Mutating a minibinder against a Trichoplax protein

The target was the translationally-controlled tumor protein-like protein from Trichoplax.

Target sequence: MIIFKDIVSDNTIFTDRNLYTLVDDLYYELKGKVITEEAGEIDDAAIGNSSAGKVESAGAAVTGIDFVLQNRLVETGFSSVKDFKKYIKDYIAKIVTNIKDHNPDRVEIFKKKVNVKMAEIIKTFSDWKFFMVESMDAEALHVLVKEDGKTAIGLVWKDGVKEEKV

Starting binder sequence: DSVERLIELLLAKAAKFFDPDELDLVYKAFRVMEEAAKNVGSYKEAKERAYEILRQPEFKDIYESLSPVQKSIFISFLFRIIKSVLKQ

All structures and binding outcomes here were computed, and none was measured.

Trial 1 made K71→P in binder helix 5, and computed binding went down from the starting design. Lysine had formed a salt bridge with target D83, whereas proline had no lasting contact and the binder shifted. Losing the charge pair was a likely cause, and proline may also have strained the helix.

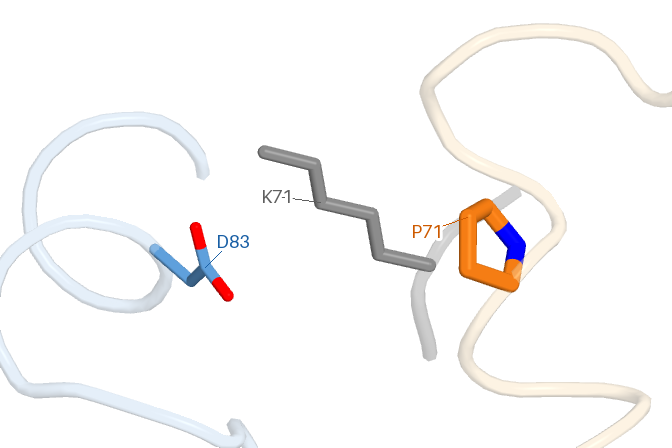
K71→P with target D83, showing the old side chain in gray, the new one in orange and the target residue in blue. In every panel, a dashed line is a polar contact in that particular model; some don't hold up in repeat predictions, and the text doesn't count them.

Trial 2 tried K71→F, which was predicted to be deleterious. The ring lay against target F78 and S79, but the salt bridge was gone, the binder moved, and binder Y51 lost its hold on those same two residues. New aromatic packing apparently could not cover these losses.

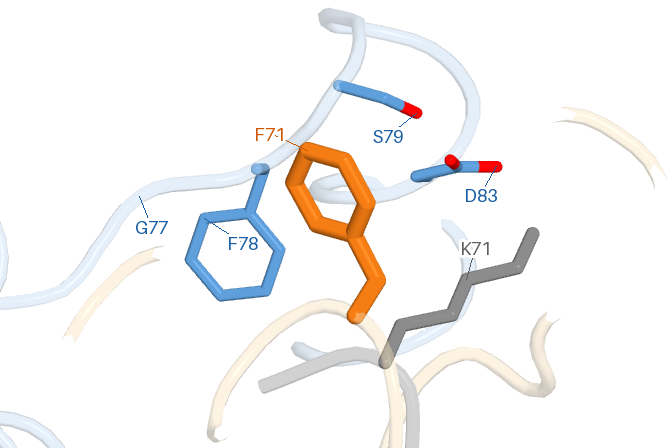
K71→F with target G77, F78, S79 and D83.

In trial 3, I73→G in helix 5 left computed binding about level and was not kept. Isoleucine had rested on target M136, while glycine only grazed M132 and M136. As the binder shifted, its V69 met target Y87 and its S72 met target H142, which may have compensated.

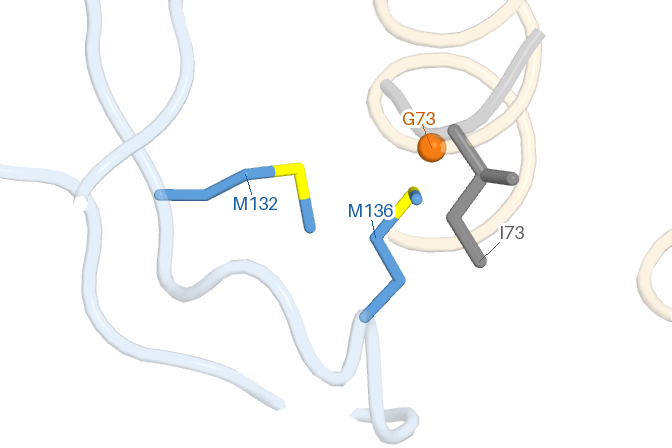
I73→G with target M132 and M136.

Trial 4 introduced Y63→G in helix 4, making the design less likely to bind, by the model. Tyrosine had leaned on target S79, and glycine offered nothing in its place. The binder settled differently, with its I73 moving from target M136 to A138, so the ring probably helped to position it.

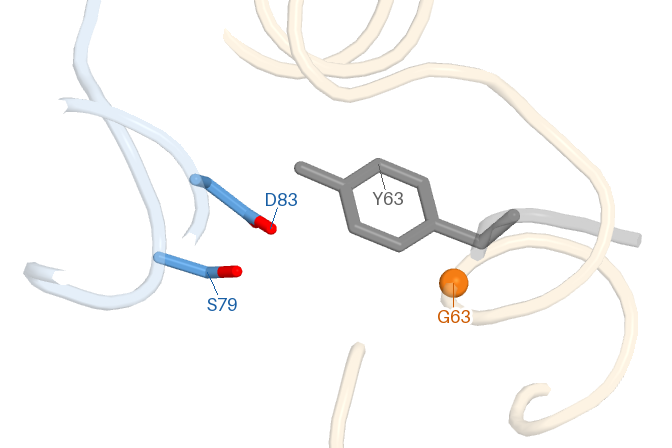
Y63→G with target S79 and D83.

Trial 5, K47→Y in helix 3, was predicted to be neutral, and the starting design remained the running best. Lysine had paired with target E75 while sitting near the like charge of target K129. Tyrosine avoided that repulsion and both hydrogen-bonded to E75 and lay against it, but binder Y43 lost its own contacts there. The gains and losses plausibly cancelled.

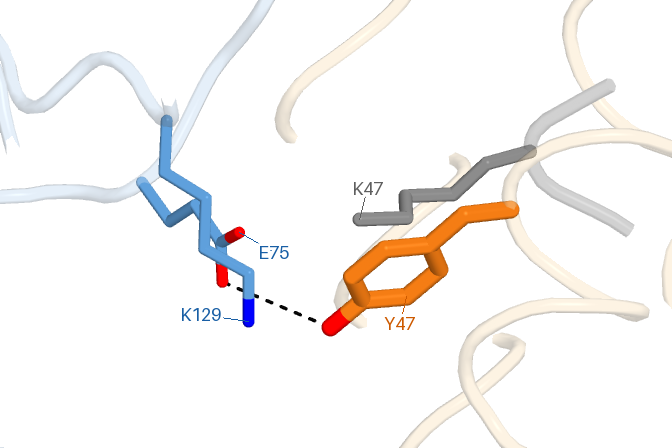
K47→Y with target E75 and K129.

Trial 6 combined S2→A + S76→A, and computed binding went up. In helix 1, A2 only brushed target K54. In helix 5, A76 sat against target T76 as serine had, and binder R80 gained a hydrogen bond to the backbone of target D44. Alanine favors helices and has no hydroxyl to bury, either of which could have helped, but neither mutation was tested alone. Both were carried into the new running best.

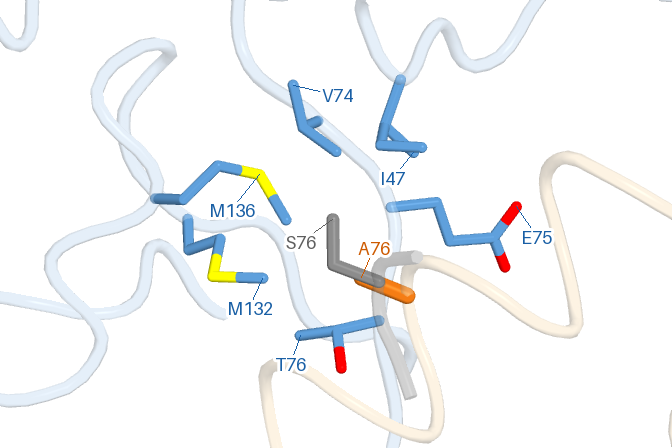
S76→A with target I47, V74, E75, T76, M132 and M136.

With Y63→K in trial 7, computed binding went down. In the running best, this helix 4 tyrosine rested on target S79 and hydrogen-bonded to both S79 and D83. Lysine found no stable partner despite the nearby acid, and the binder moved. Together with the glycine result, this suggested that the site needed tyrosine's shape or hydroxyl, which a flexible positive side chain could not supply.

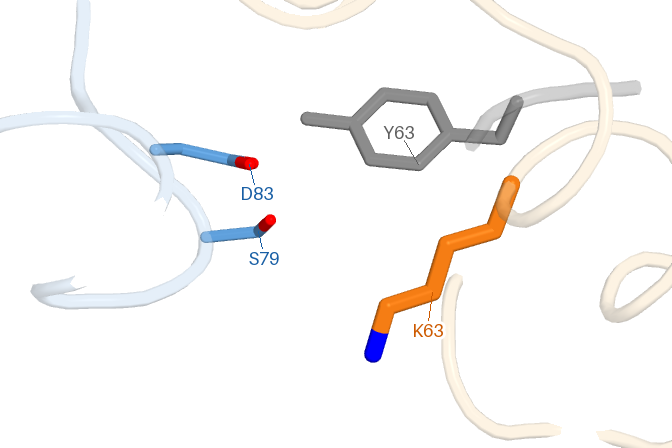
Y63→K with target S79 and D83.

Trial 8 paired K13→E + K71→S and was predicted to be deleterious. Binder position 13, in helix 1, merely traded a faint contact with target A45 for one with I47. Serine at 71 lost the packing and salt bridge with target D83, and the binder shifted. The earlier single mutations made position 71 the likelier cause, although this trial did not separate the two.

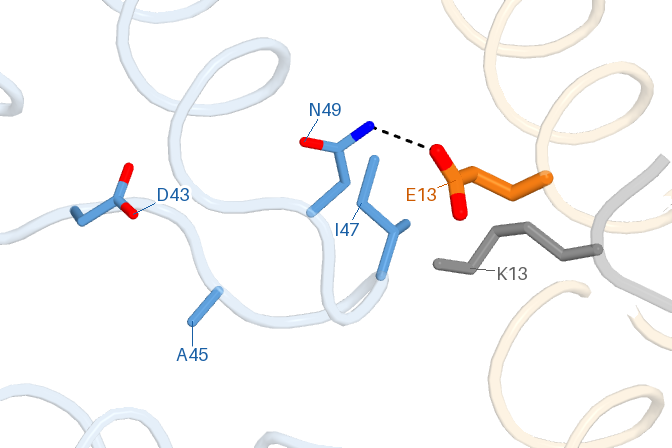
K13→E with target D43, A45, I47 and N49.

Trial 9 made K83→R in helix 5, and the design was about as likely to bind as the running best, by the model. Neither side chain held a lasting contact with the target. A salt bridge appeared between binder K87 and target E56 without evident benefit, and the mutation was dropped.

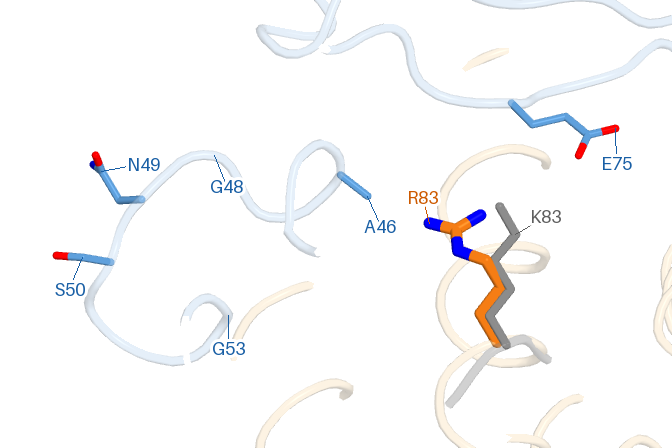
K83→R with target A46, G48, N49, S50, G53 and E75.

In trial 10, L9→P + L10→V in helix 1 was predicted to be neutral and was not kept. Binder L9 had lain on target A45 and L10 had grazed target I47. Both contacts disappeared and the binder shifted. Since even a helix-breaking proline was tolerated, this stretch seemed to contribute little to the modelled interface.

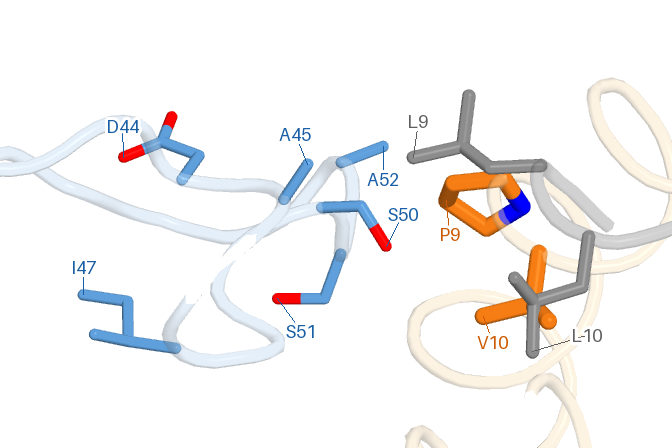
L9→P + L10→V with target D44, A45, I47, S50, S51 and A52.

Trial 11 placed K71→Y + F79→N in helix 5, and computed binding went down sharply. Tyrosine gave up the salt bridge to target D83 and lay along target G77, F78 and S79. Asparagine replaced phenylalanine's packing against target E75 and T76 with a hydrogen bond to the E75 backbone. The binder moved, and its Y43 stopped resting on E75. Losing a charge pair and a broad nonpolar surface together could explain the large drop, but each mutation's share was unresolved.

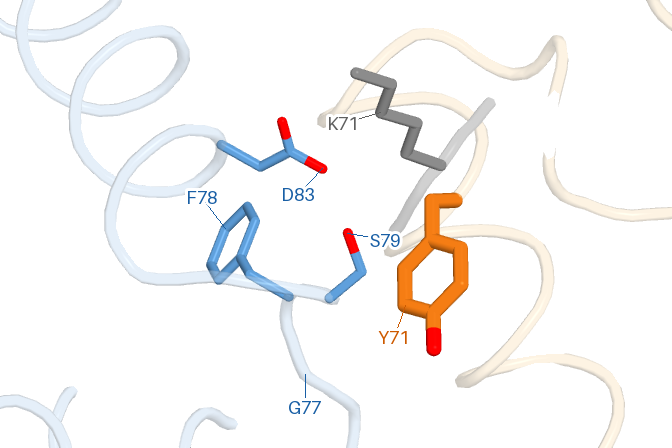
K71→Y with target G77, F78, S79 and D83.

Trial 12, L6→F + I73→E, left computed binding essentially unchanged, and neither mutation was retained. In helix 1, phenylalanine settled on target I47, where leucine had only skimmed D44 and A45. In helix 5, glutamate stayed at the fringe of target M132 and M136, much like isoleucine. The shifted binder gained some contacts and lost others. As with glycine, position 73 appeared undemanding.

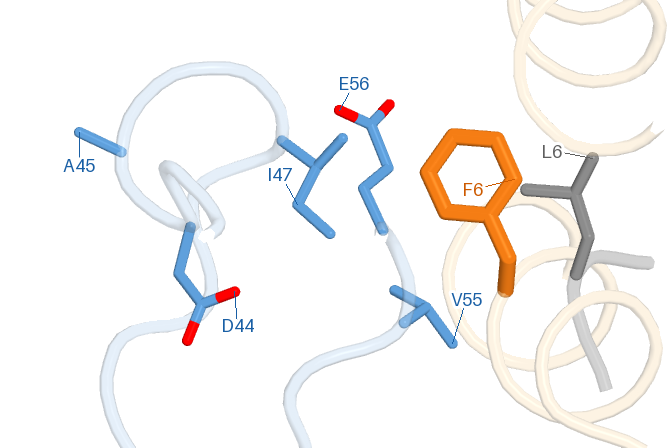
L6→F with target D44, A45, I47, V55 and E56.

Trial 13 tested A76→I + K83→M in helix 5, and the design became less likely to bind, by the model. Isoleucine reached beyond target T76 to V74, M132 and M136, while binder position 83 stayed out of steady contact. Elsewhere, binder Y63 lost its hydrogen bonds to target S79 and D83, and binder V69 came off target E139. Bulk at 76 may have wedged the surfaces apart, though an effect of the methionine could not be excluded.

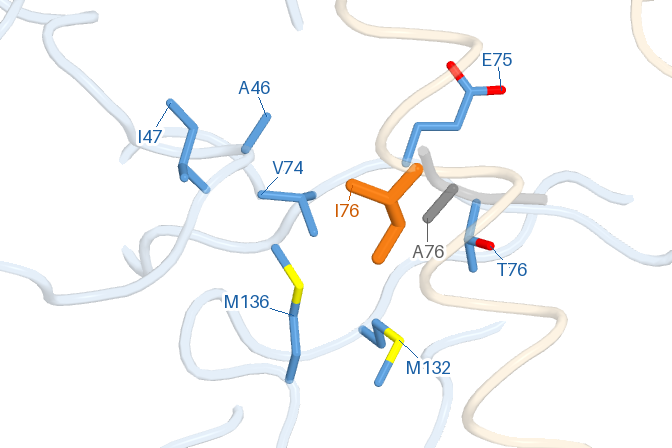
A76→I with target residues including V74, T76, M132 and M136.

In trial 14, Y51→L in helix 3 was predicted to be deleterious. Tyrosine had covered target F78 and S79, but leucine reached only S79. The binder shifted, and its F17 and R80 lost contacts with target M136 and D44, respectively. The longer, flatter aromatic side chain probably fitted this target loop better.

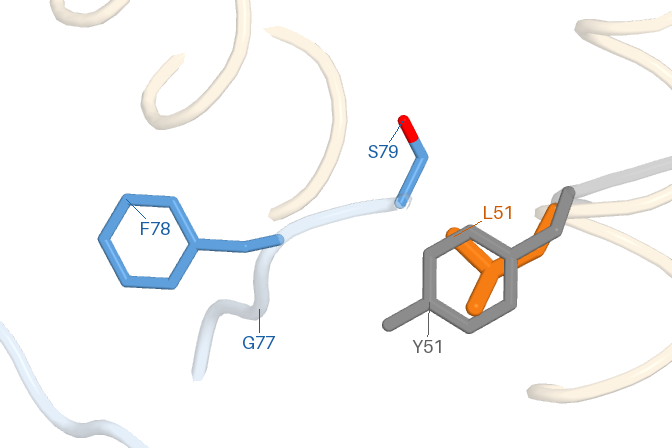
Y51→L with target G77, F78 and S79.

Trial 15 reversed a charge in helix 1 with R5→E, and computed binding held steady, so it was not carried forward. Neither residue engaged the target consistently. The hydrogen bond from binder R80 to the backbone of target D44 disappeared, suggesting that this bond was dispensable.

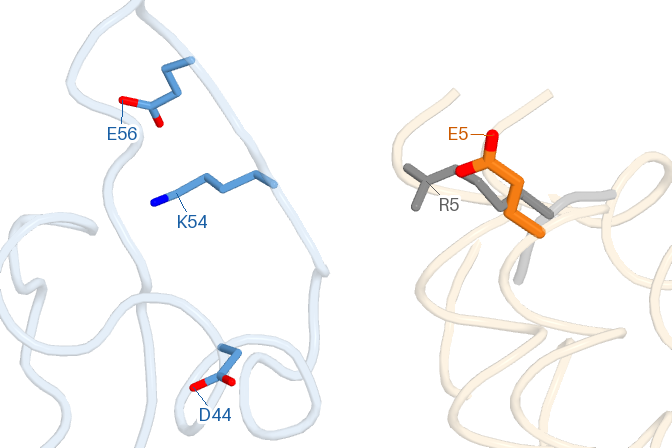
R5→E with target D44, K54 and E56.

Trial 16 brought V69→S + F74→L into helix 5 and was predicted to be beneficial. Valine had pressed against target A138 and E139, whereas serine hydrogen-bonded to E139, a natural pairing of hydroxyl and carboxylate. Binder position 74 had no lasting target contact before or after, but it could have acted through the binder's own packing. Binder K83 gained a salt bridge to target E75, while some contacts lapsed, including the hydrogen bond from binder Y63 to target D83. Neither mutation could be credited alone, and both joined the running best.

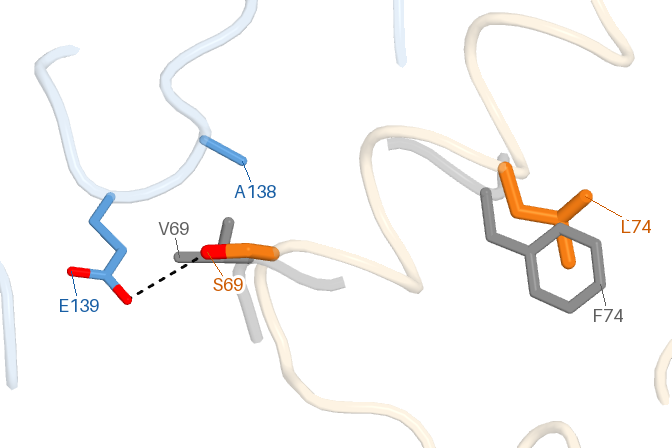
V69→S + F74→L with target A138 and E139.

With S72→I in trial 17, computed binding went up, and the mutation was kept in the running best. This helix 5 position retained its backbone hydrogen bond to target T76, and the new side chain nestled among target T76, F78, Y87, M132, A138 and H142. Isoleucine apparently filled a largely hydrophobic pocket that serine had been too small and polar to use. Binder A76 also gained a backbone hydrogen bond to target T76.

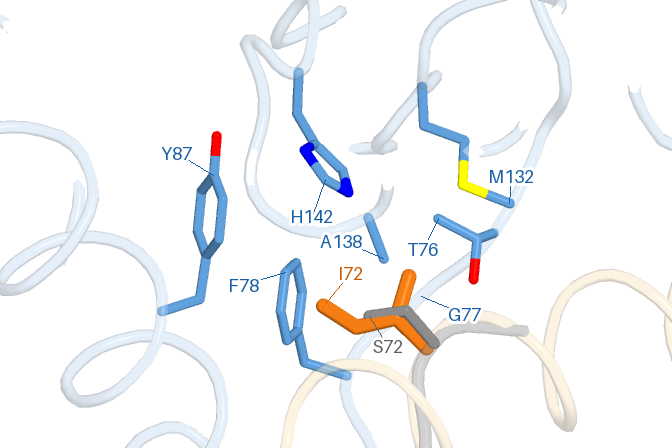
S72→I with target T76, G77, F78, Y87, M132, A138 and H142.

Trial 18 made F17→Y + Y43→F, which was predicted to be neutral and was not retained. In helix 1, either ring at position 17 only brushed target M136. In helix 3, phenylalanine at 43 lost the hydrogen bond to target E75 but still lay against it, so that hydroxyl seemed unnecessary.

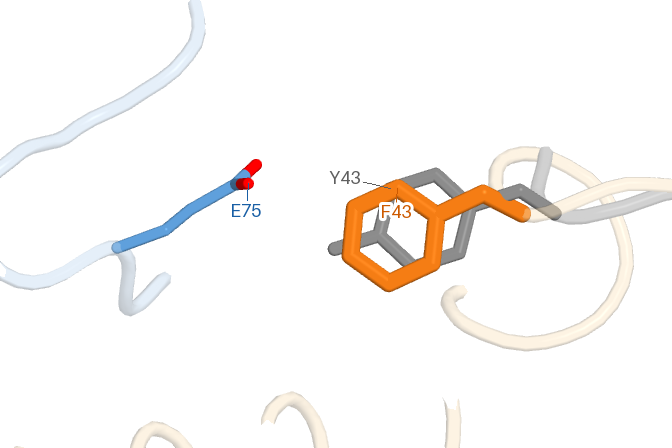
Y43→F with target E75.

The overall best design came from trial 17 and carried S2→A + V69→S + S72→I + F74→L + S76→A. By the model, it was far more likely to bind than the starting design, and its interface was predicted with confidence.

Final binder sequence: DAVERLIELLLAKAAKFFDPDELDLVYKAFRVMEEAAKNVGSYKEAKERAYEILRQPEFKDIYESLSPSQKIILIAFLFRIIKSVLKQ

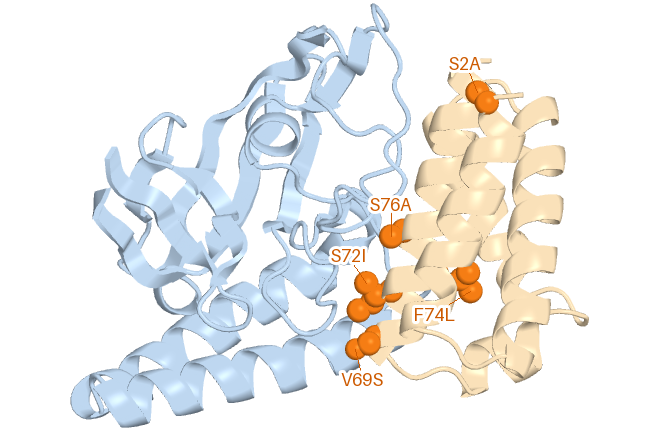
The whole final complex, with the target in pale blue, the binder in pale orange and the side chains that differ from the start as orange spheres.

Against this target, the predictions favored an interface carried by binder helix 5, with I75 and F79 lying along the target loop from E75 to F78. They favored a hydrophobic isoleucine at binder position 72, in the pocket by target F78, Y87 and M132, and a positive lysine at 71 opposite target D83. Binder tyrosines at 51 and 63 supported this arrangement around target F78 and S79. A small residue at binder position 76, a serine at 69 facing target E139 and an aromatic ring at 79 also appeared favorable, though that evidence came only from paired mutations.

The predictions tolerated changes at binder positions 43, 47 and 73 and at several sites in helix 1. They argued against giving up the lysine at 71, even for added packing, against replacing the tyrosines at 51 or 63 with the nonaromatic residues tried, and probably against adding bulk at 76.